Binder variants against an ABM domain-containing protein

The target is an ABM domain-containing protein: MYLYVVKWNIHPDKLDAYLNWLNGVIPRTLGIPGVVEFRGYRGLLGASQIVATYEFASLLDWSAWFTHEDNQKVLSELYGVSLNAVGELWGPSPAVPAPIRPGK

The starting binder is: SRTREALEALRRAVRRGDYRALARLVRGNPERVVLAAALIDRRMKSGGLDRKLRRAAARFLLEVYPDLSDEYGEAIETVLRRALRDD

Predicted starting complex, target first:
């Protein structure tokens, strides 16, 4: 499992443009094959206000999705309505290859 | 960004069939090999590579494969097998 993590802050002077961009962006990115799961998070502590995560079964699946022109356009538009946008690709940890849920 | 500029360069090299340029662009950057493989695979699936260009793509992938970690090598194996098939 691979996780592509996109983090950003909403540009304070472009809220209307950001909301307009947000309205309809998810079908554009999820309409491209390969995404196993998508999640959104609101930052409560740290530098980023918004985090979106995209899960992929393989590096090739992520690469096909990432290089698709529609996805690259979505990311370029994000840079125009956000601050400090960054994307990171996370792979499985050899030390923790599967999730650990403490308790019974 | 640097990733966006790298992607545009990879896309141009794949479109032109310029595998020498691809080799230079991916040198020292194994993540770029996987991106290049995805671009090549899209061209093959769309019928955009004739037999000569498919052979050149396979040669490129074979040249970079031995230097890749197991994880990156596995990622491009599917593309390599497709490039080697006569279909």
């Amino acid at each position: 499992m691979y996780l592509y993590v996109v983090k950003w802050n909403i540009h304070p002077d472009k809220l209307d443009a950001y909301l307009n961009w947000l309205n309809g962006v998810i079908p554009r990115t999820l309409g491209i094959p390969g995404v196993v799961e998508f999640r959104g998070y609101r930052g409560l502590l740290g530098a980023s206000q918004i985090v979106a995560t995209y899960e992929f079964a393989s590096l090739l699946d992520w690469s096909a999705w990432f290089t698709h022109e529609d996805n690259q356009k979505v990311l370029s538009e994000l840079y125009g309505v956000s601050l400090n946008a960054v994307g990171e690709l996370w792979g499985p940890s050899p030390a923790v290859p599967a999730p650990i849920r403490p308790g019974k | 960004s640097r990733t966006r500029e790298a992607l545009e360069a990879l896309r141009r090299a794949v479109r032109r069939g310029d595998y020498r340029a691809l080799a230079r662009l991916v040198r020292g950057n194994p993540e770029r090999v996987v991106l290049a493989a995805a671009l090549i695979d899209r061209r093959m699936k769309s019928g955009g590579l004739d037999r000569k260009l498919r052979r050149a793509a396979a040669r490129f992938l074979l040249e970079v494969y031995p230097d890749l970690s197991d994880e990156y090598g596995e990622a491009i194996e599917t593309v390599l097998r497709r490039a080697l098939r006569d279909d």

All structures and binding changes described here are computed predictions, not measurements.

1. Mutating alanine 75 to glycine, in helix 5 of the binder, makes predicted affinity much lower. Ala75 only grazes the target's Leu59 and Leu60, and the glycine variant cannot be placed reliably on the target. Glycine lacks alanine's methyl group and favors helices less, so the cost may come from a looser helix as well as lost contact. The starting design remains the parent, the design on which the next variant is built.

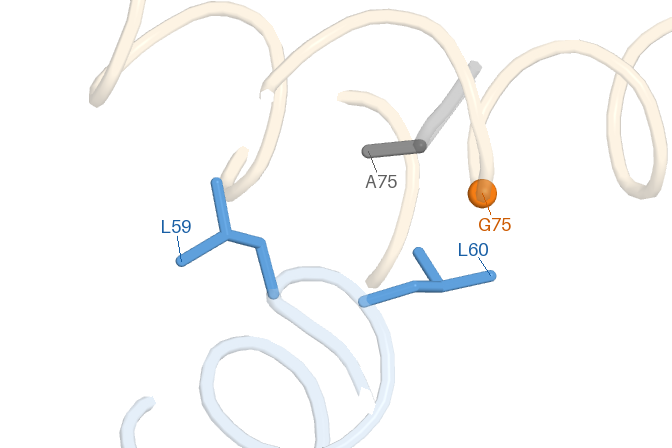
Alanine 75 to glycine, with the old side chain in gray, the new residue in orange and target Leu59 and Leu60 in blue. The close-ups each come from a single predicted structure, whose polar contacts are dashed; only those that persist from model to model count as bonds in the text.

2. This variant combines arginine 11 to asparagine in helix 1 with valine 79 to methionine in helix 5, and the predicted effect is strongly negative. In the parent, Arg11 hydrogen-bonds to the backbone of target Thr67, while Val79 rests against target Leu60. No dependable bound structure emerges for the variant. Asparagine may be too short, or methionine too long, but their effects cannot be separated.

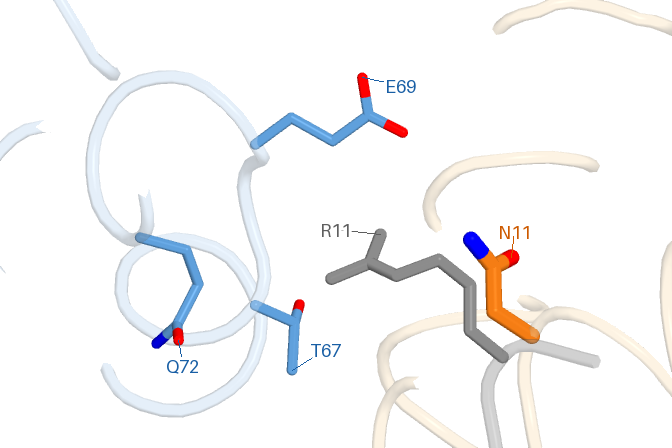
Arginine 11 to asparagine, overlaid on the parent's pose near target Thr67, Glu69 and Gln72.

3. Changing leucine 35 to asparagine in helix 3 lowers predicted affinity. Leu35 lies against Trp62, Ser63 and Thr67 on a target helix, whereas the variant's position is uncertain. A shorter, polar amide is probably a poor substitute for a hydrophobic side chain beside a tryptophan ring. Leucine stays.

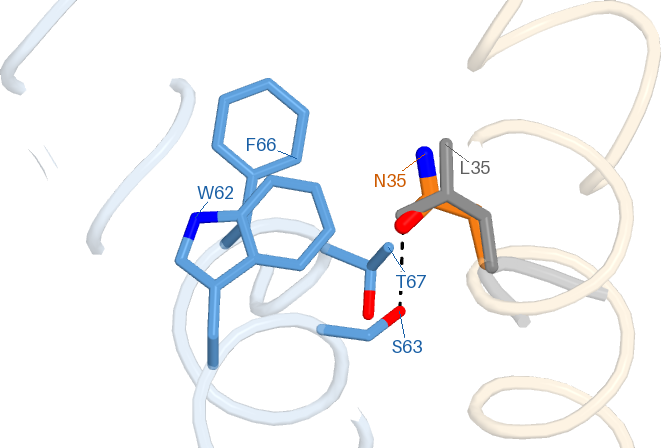
Leucine 35 to asparagine, beside target Trp62, Ser63, Phe66 and Thr67.

4. With alanine 38 to tyrosine in helix 3 and tyrosine 72 to tryptophan in helix 5, predicted affinity is lower. The parent's Ala38 meets target Ser63, and its Tyr72 meets target Leu59; the new contacts cannot be assigned reliably. Both mutations add bulk, and either could crowd the interface. Neither is kept.

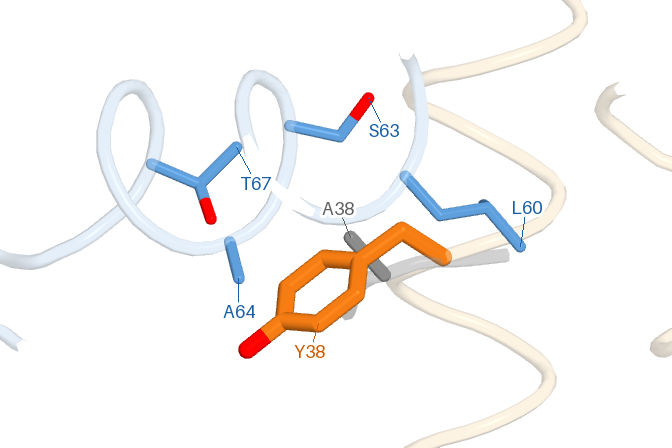
Alanine 38 to tyrosine, facing target Leu60, Ser63, Ala64 and Thr67.

5. Mutating leucine 7 to valine in helix 1 makes predicted affinity much higher. Leu7 touches target Thr67 and Gln72, and Val7 keeps both while adding Phe66. Elsewhere, binder Arg15 gains a salt bridge with target Glu69 and binder Ala38 reaches target Ala64, although binder Glu71 loses target Leu59. The shorter hydrophobic side chain may let the helices settle together more snugly. This variant becomes the parent.

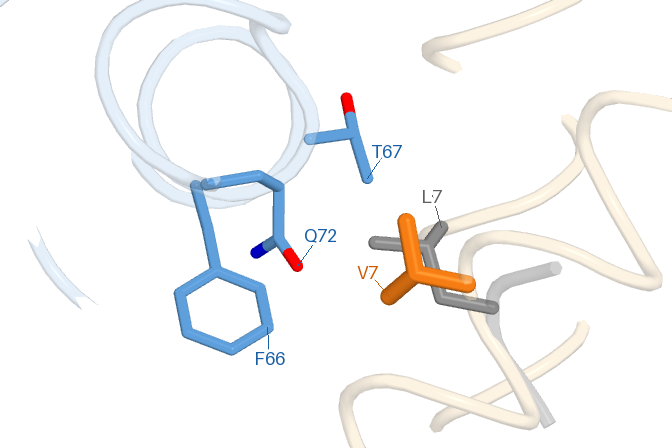
Leucine 7 to valine, with target Phe66, Thr67 and Gln72.

6. At the same position, valine 7 to lysine has a strongly negative predicted effect. Val7 nestles among target Phe66, Thr67 and Gln72, but with lysine there is no trustworthy binding arrangement. A long, charged side chain probably fits badly here, since burying a charge means stripping away its water. Val7 is retained.

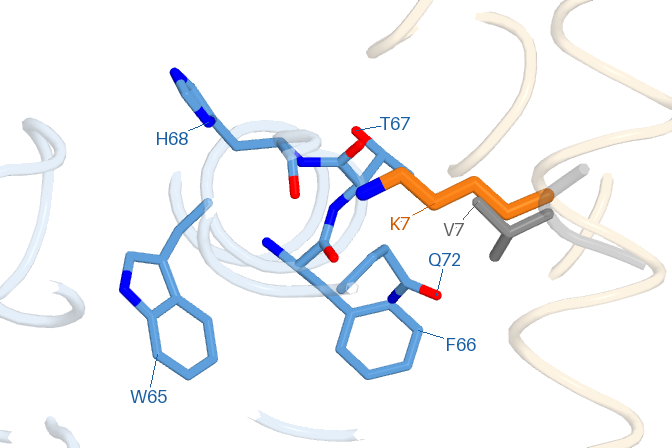
Valine 7 to lysine, superimposed on the parent's pose near target Phe66, Thr67 and Gln72.

7. Changing tyrosine 72 to valine in helix 5 gives lower predicted affinity. The tyrosine leans on target Leu59, which valine hardly reaches. Valine is hydrophobic, but it seems too short to cover the leucine as the aromatic ring does. The parent keeps Tyr72.

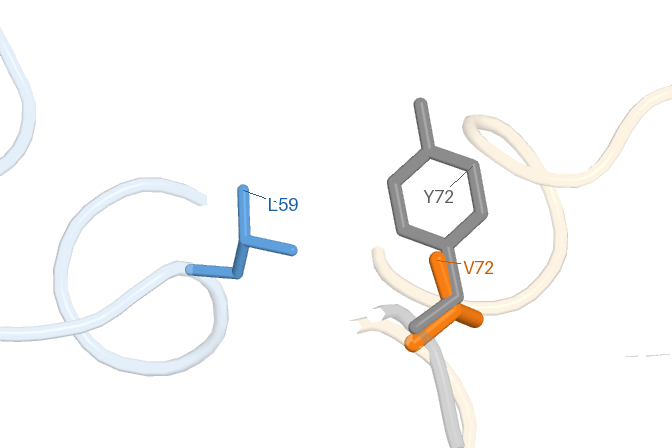
Tyrosine 72 to valine, next to target Leu59.

8. For alanine 75 to isoleucine in helix 5, predicted affinity is much lower. In this parent Ala75 just brushes target Leu60, and the variant has no well-defined placement. Light contact need not mean spare room: a bulky, branched side chain may push helix 5 away from the target or disturb the binder's own packing. The mutation is dropped.

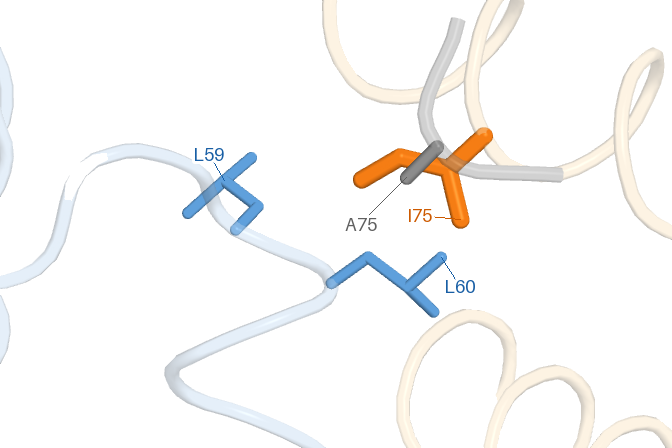
Alanine 75 to isoleucine, near target Leu59 and Leu60.

9. Pairing leucine 39 to phenylalanine in helix 3 with leucine 53 to glutamate in helix 4 has a large negative predicted effect. Leu39 sits against target Thr67, while Leu53 has no consistent target contact. How the variant would dock is unclear. The ring could crowd Thr67, or the new charge could unsettle the binder's fold, so neither mutation can be singled out. Both leucines stay.

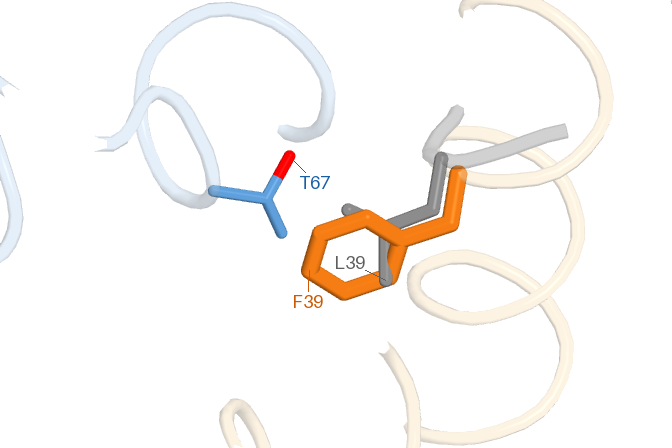
Leucine 39 to phenylalanine, beside target Thr67.

10. The mutation of glutamate 71 to phenylalanine, in helix 5, lowers predicted affinity. Glu71 both touches and hydrogen-bonds to target Tyr2. Phe71 still touches Tyr2 and adds target Pro92, but cannot form that bond. Binder Leu35 and Ala75 gain packing with target Phe66 and Leu60, respectively, while the salt bridge from binder Arg15 to target Glu69 disappears. The added packing apparently fails to repay the lost polar interactions, and Glu71 remains.

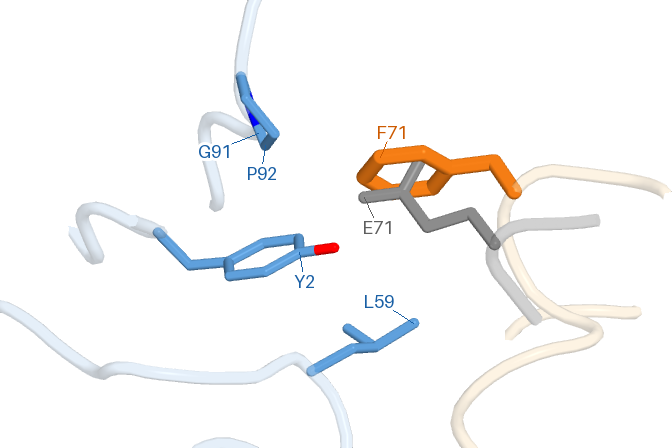
Glutamate 71 to phenylalanine, among target Tyr2, Leu59, Gly91 and Pro92.

11. With alanine 38 to isoleucine in helix 3, the predicted effect is strongly negative. The methyl group of Ala38 fits against target Ser63 and Ala64, whereas the isoleucine variant cannot be positioned with confidence. Small residues facing each other let helices approach closely, so a larger one probably acts as a wedge. That reading also fits the earlier variant containing Tyr38. Alanine is kept.

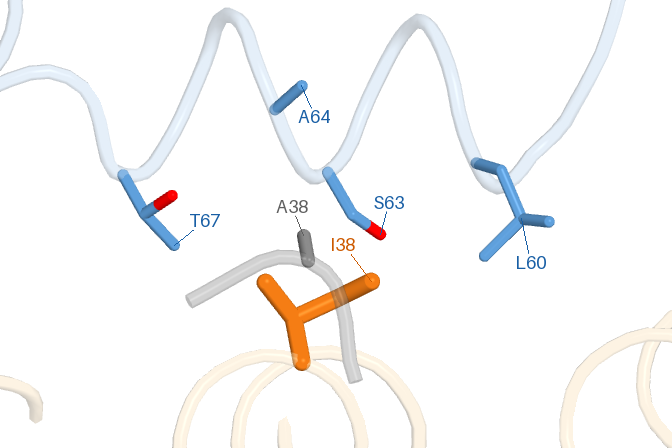
Alanine 38 to isoleucine, opposite target Leu60, Ser63, Ala64 and Thr67.

12. Mutating leucine 35 to lysine in helix 3 leaves predicted affinity far lower. The parent's contacts with target Trp62, Ser63 and Thr67 give way to an uncertain complex. Together with the asparagine result, this suggests that the site needs a hydrophobic side chain and tolerates polar ones poorly, whether neutral or charged. The parent is unchanged.

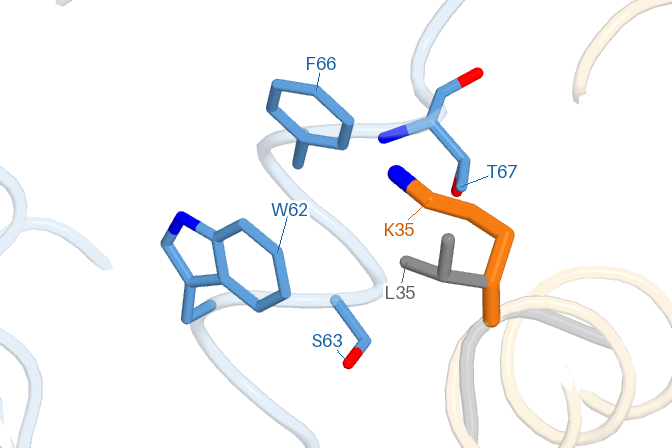
Leucine 35 to lysine, laid over the parent's pose beside target Trp62, Ser63, Phe66 and Thr67.

13. Changing threonine 78 to proline in helix 5 has a positive predicted effect. Thr78 rests on target Leu60, which Pro78 only skims. Meanwhile, binder Arg4 gains contact with target Leu75, and binder Glu71 recovers target Leu59. The local contacts do not explain the gain. Proline usually disrupts helices, and here it might bend helix 5 in a way that improves the fit elsewhere. This variant, carrying Val7 and Pro78, becomes the parent.

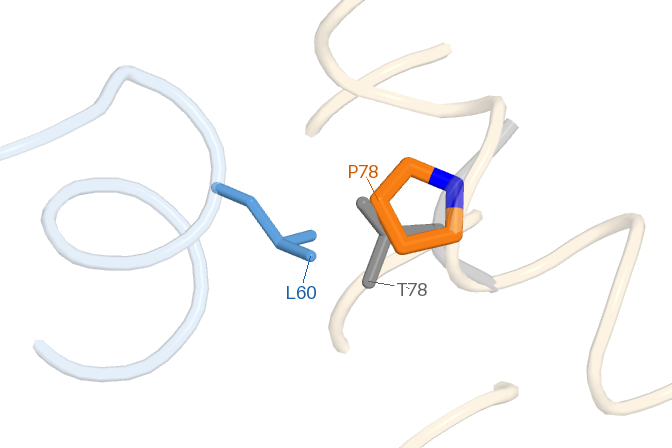
Threonine 78 to proline, next to target Leu60.

14. Together, valine 34 to tryptophan and leucine 35 to glutamine, neighbors in helix 3, give much lower predicted affinity. In the parent, Val34 contacts target Leu59, and Leu35 contacts target Trp62, Ser63 and Thr67. The variant yields no reliable docking. A penalty for glutamine would match the other polar replacements of Leu35, but the bulky tryptophan could also contribute. Neither is carried forward.

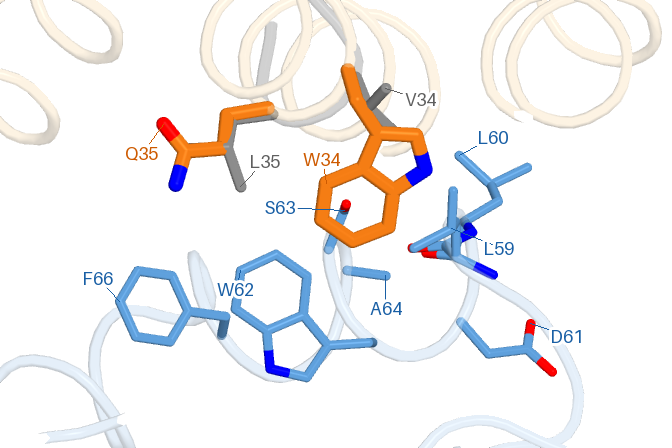
Valine 34 to tryptophan and leucine 35 to glutamine, overlaid on the parent's pose near target Leu59, Leu60, Trp62 and Ser63.

15. Combining glutamate 31 to isoleucine with arginine 43 to tyrosine, both in helix 3, gives higher predicted affinity. Neither original residue contacts the target consistently. Ile31 now lies against target Trp62, while Tyr43 still has no steady partner there. Binder Ser1 also gains a backbone hydrogen bond to target Tyr79, and the salt bridge between binder Arg15 and target Glu69 is lost. Extra hydrophobic cover for Trp62 is a plausible explanation, although neither mutation is tested alone. Both enter the parent.

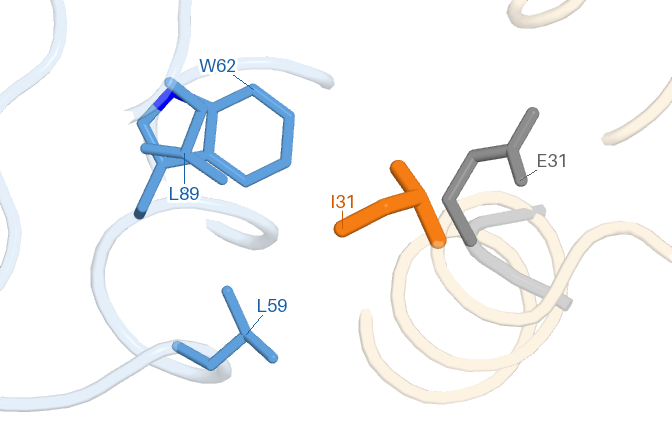
Glutamate 31 to isoleucine, with target Leu59, Trp62 and Leu89.

16. In helix 5, alanine 75 to methionine has a strongly negative predicted effect. Both side chains touch target Leu59, but the surrounding interface shifts. Binder Arg4, Ile31 and Val34 gain contacts with target Ser76, Leu59 and Leu60, respectively. Binder Ser1 loses its hydrogen bond to target Tyr79, and binder Glu71 and Val79 no longer pack against target Tyr2 and Leu60. The longer side chain seems to force a less favorable fit, so Ala75 stays.

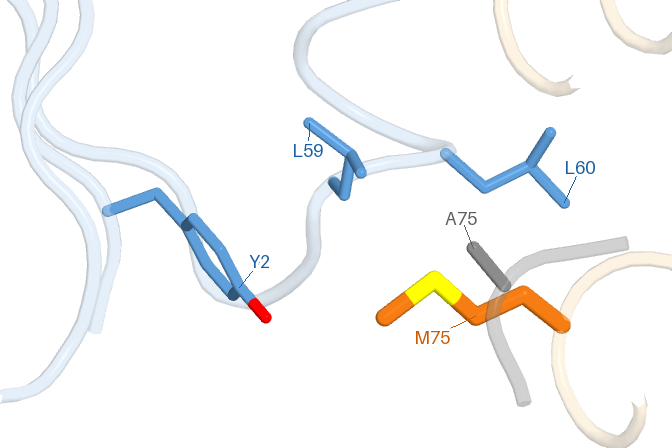
Alanine 75 to methionine, near target Tyr2, Leu59 and Leu60.

17. When valine 34 to asparagine accompanies arginine 42 to leucine, both in helix 3, predicted affinity is much lower. Val34 lies against target Leu59. Arg42 hydrogen-bonds to target Thr67 and the backbone of target Ala64, and also touches target His68. The variant's contacts are uncertain, but asparagine is a poor partner for a leucine, and the Leu42 side chain cannot donate hydrogen bonds. Either mismatch could explain the loss, and the parent stands.

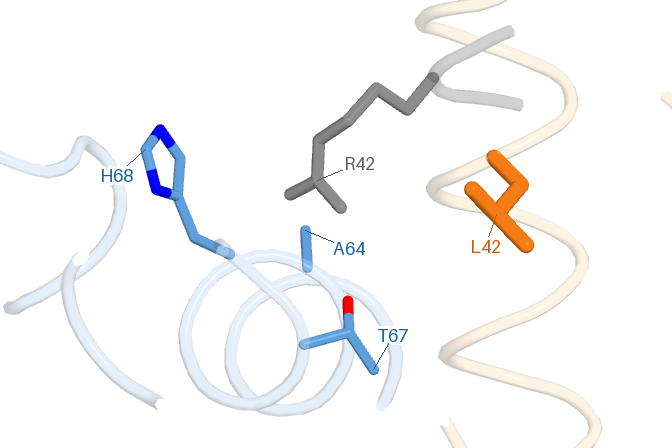
Arginine 42 to leucine, superimposed on the parent's pose beside target Ala64, Thr67 and His68.

The best design overall is variant 15, with much higher predicted affinity than the start. It carries leucine 7 to valine, glutamate 31 to isoleucine, arginine 43 to tyrosine and threonine 78 to proline.

Its sequence is: SRTREAVEALRRAVRRGDYRALARLVRGNPIRVVLAAALIDRYMKSGGLDRKLRRAAARFLLEVYPDLSDEYGEAIEPVLRRALRDD

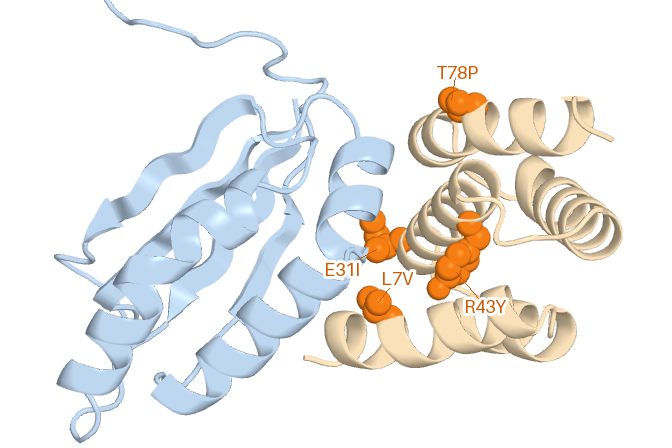
The whole final complex, with the target in pale blue, the binder in pale orange and the side chains that differ from the start as orange spheres.

The predictions favor a binder that covers the target's mostly helical surface from Leu59 to Tyr79 with closely fitted hydrophobic side chains. On the binder, that means a compact valine at 7 against target Phe66, Thr67 and Gln72, leucine at 35 beside target Trp62, and tyrosine at 72 over target Leu59. Positions 38 and 75 favor alanine. Binder Ile31, Val34, Leu39 and Val79 extend the packing, though these positions are only changed in paired mutations. Proline is favored over threonine at 78, for reasons that remain unclear.

Around this packing, the favored design keeps polar side chains that can form hydrogen bonds: Glu71 with target Tyr2, Arg11 with target Thr67, and Arg42 with target Ala64 and Thr67. Evidence for the arginines also comes from paired mutations, while the salt bridge to target Glu69 appears dispensable. The predictions argue against lysine at binder position 7, polar residues at 35, extra bulk at 38 or 75, glycine at 75, a short side chain at 72, and trading the hydrogen bond at 71 for a nonpolar ring.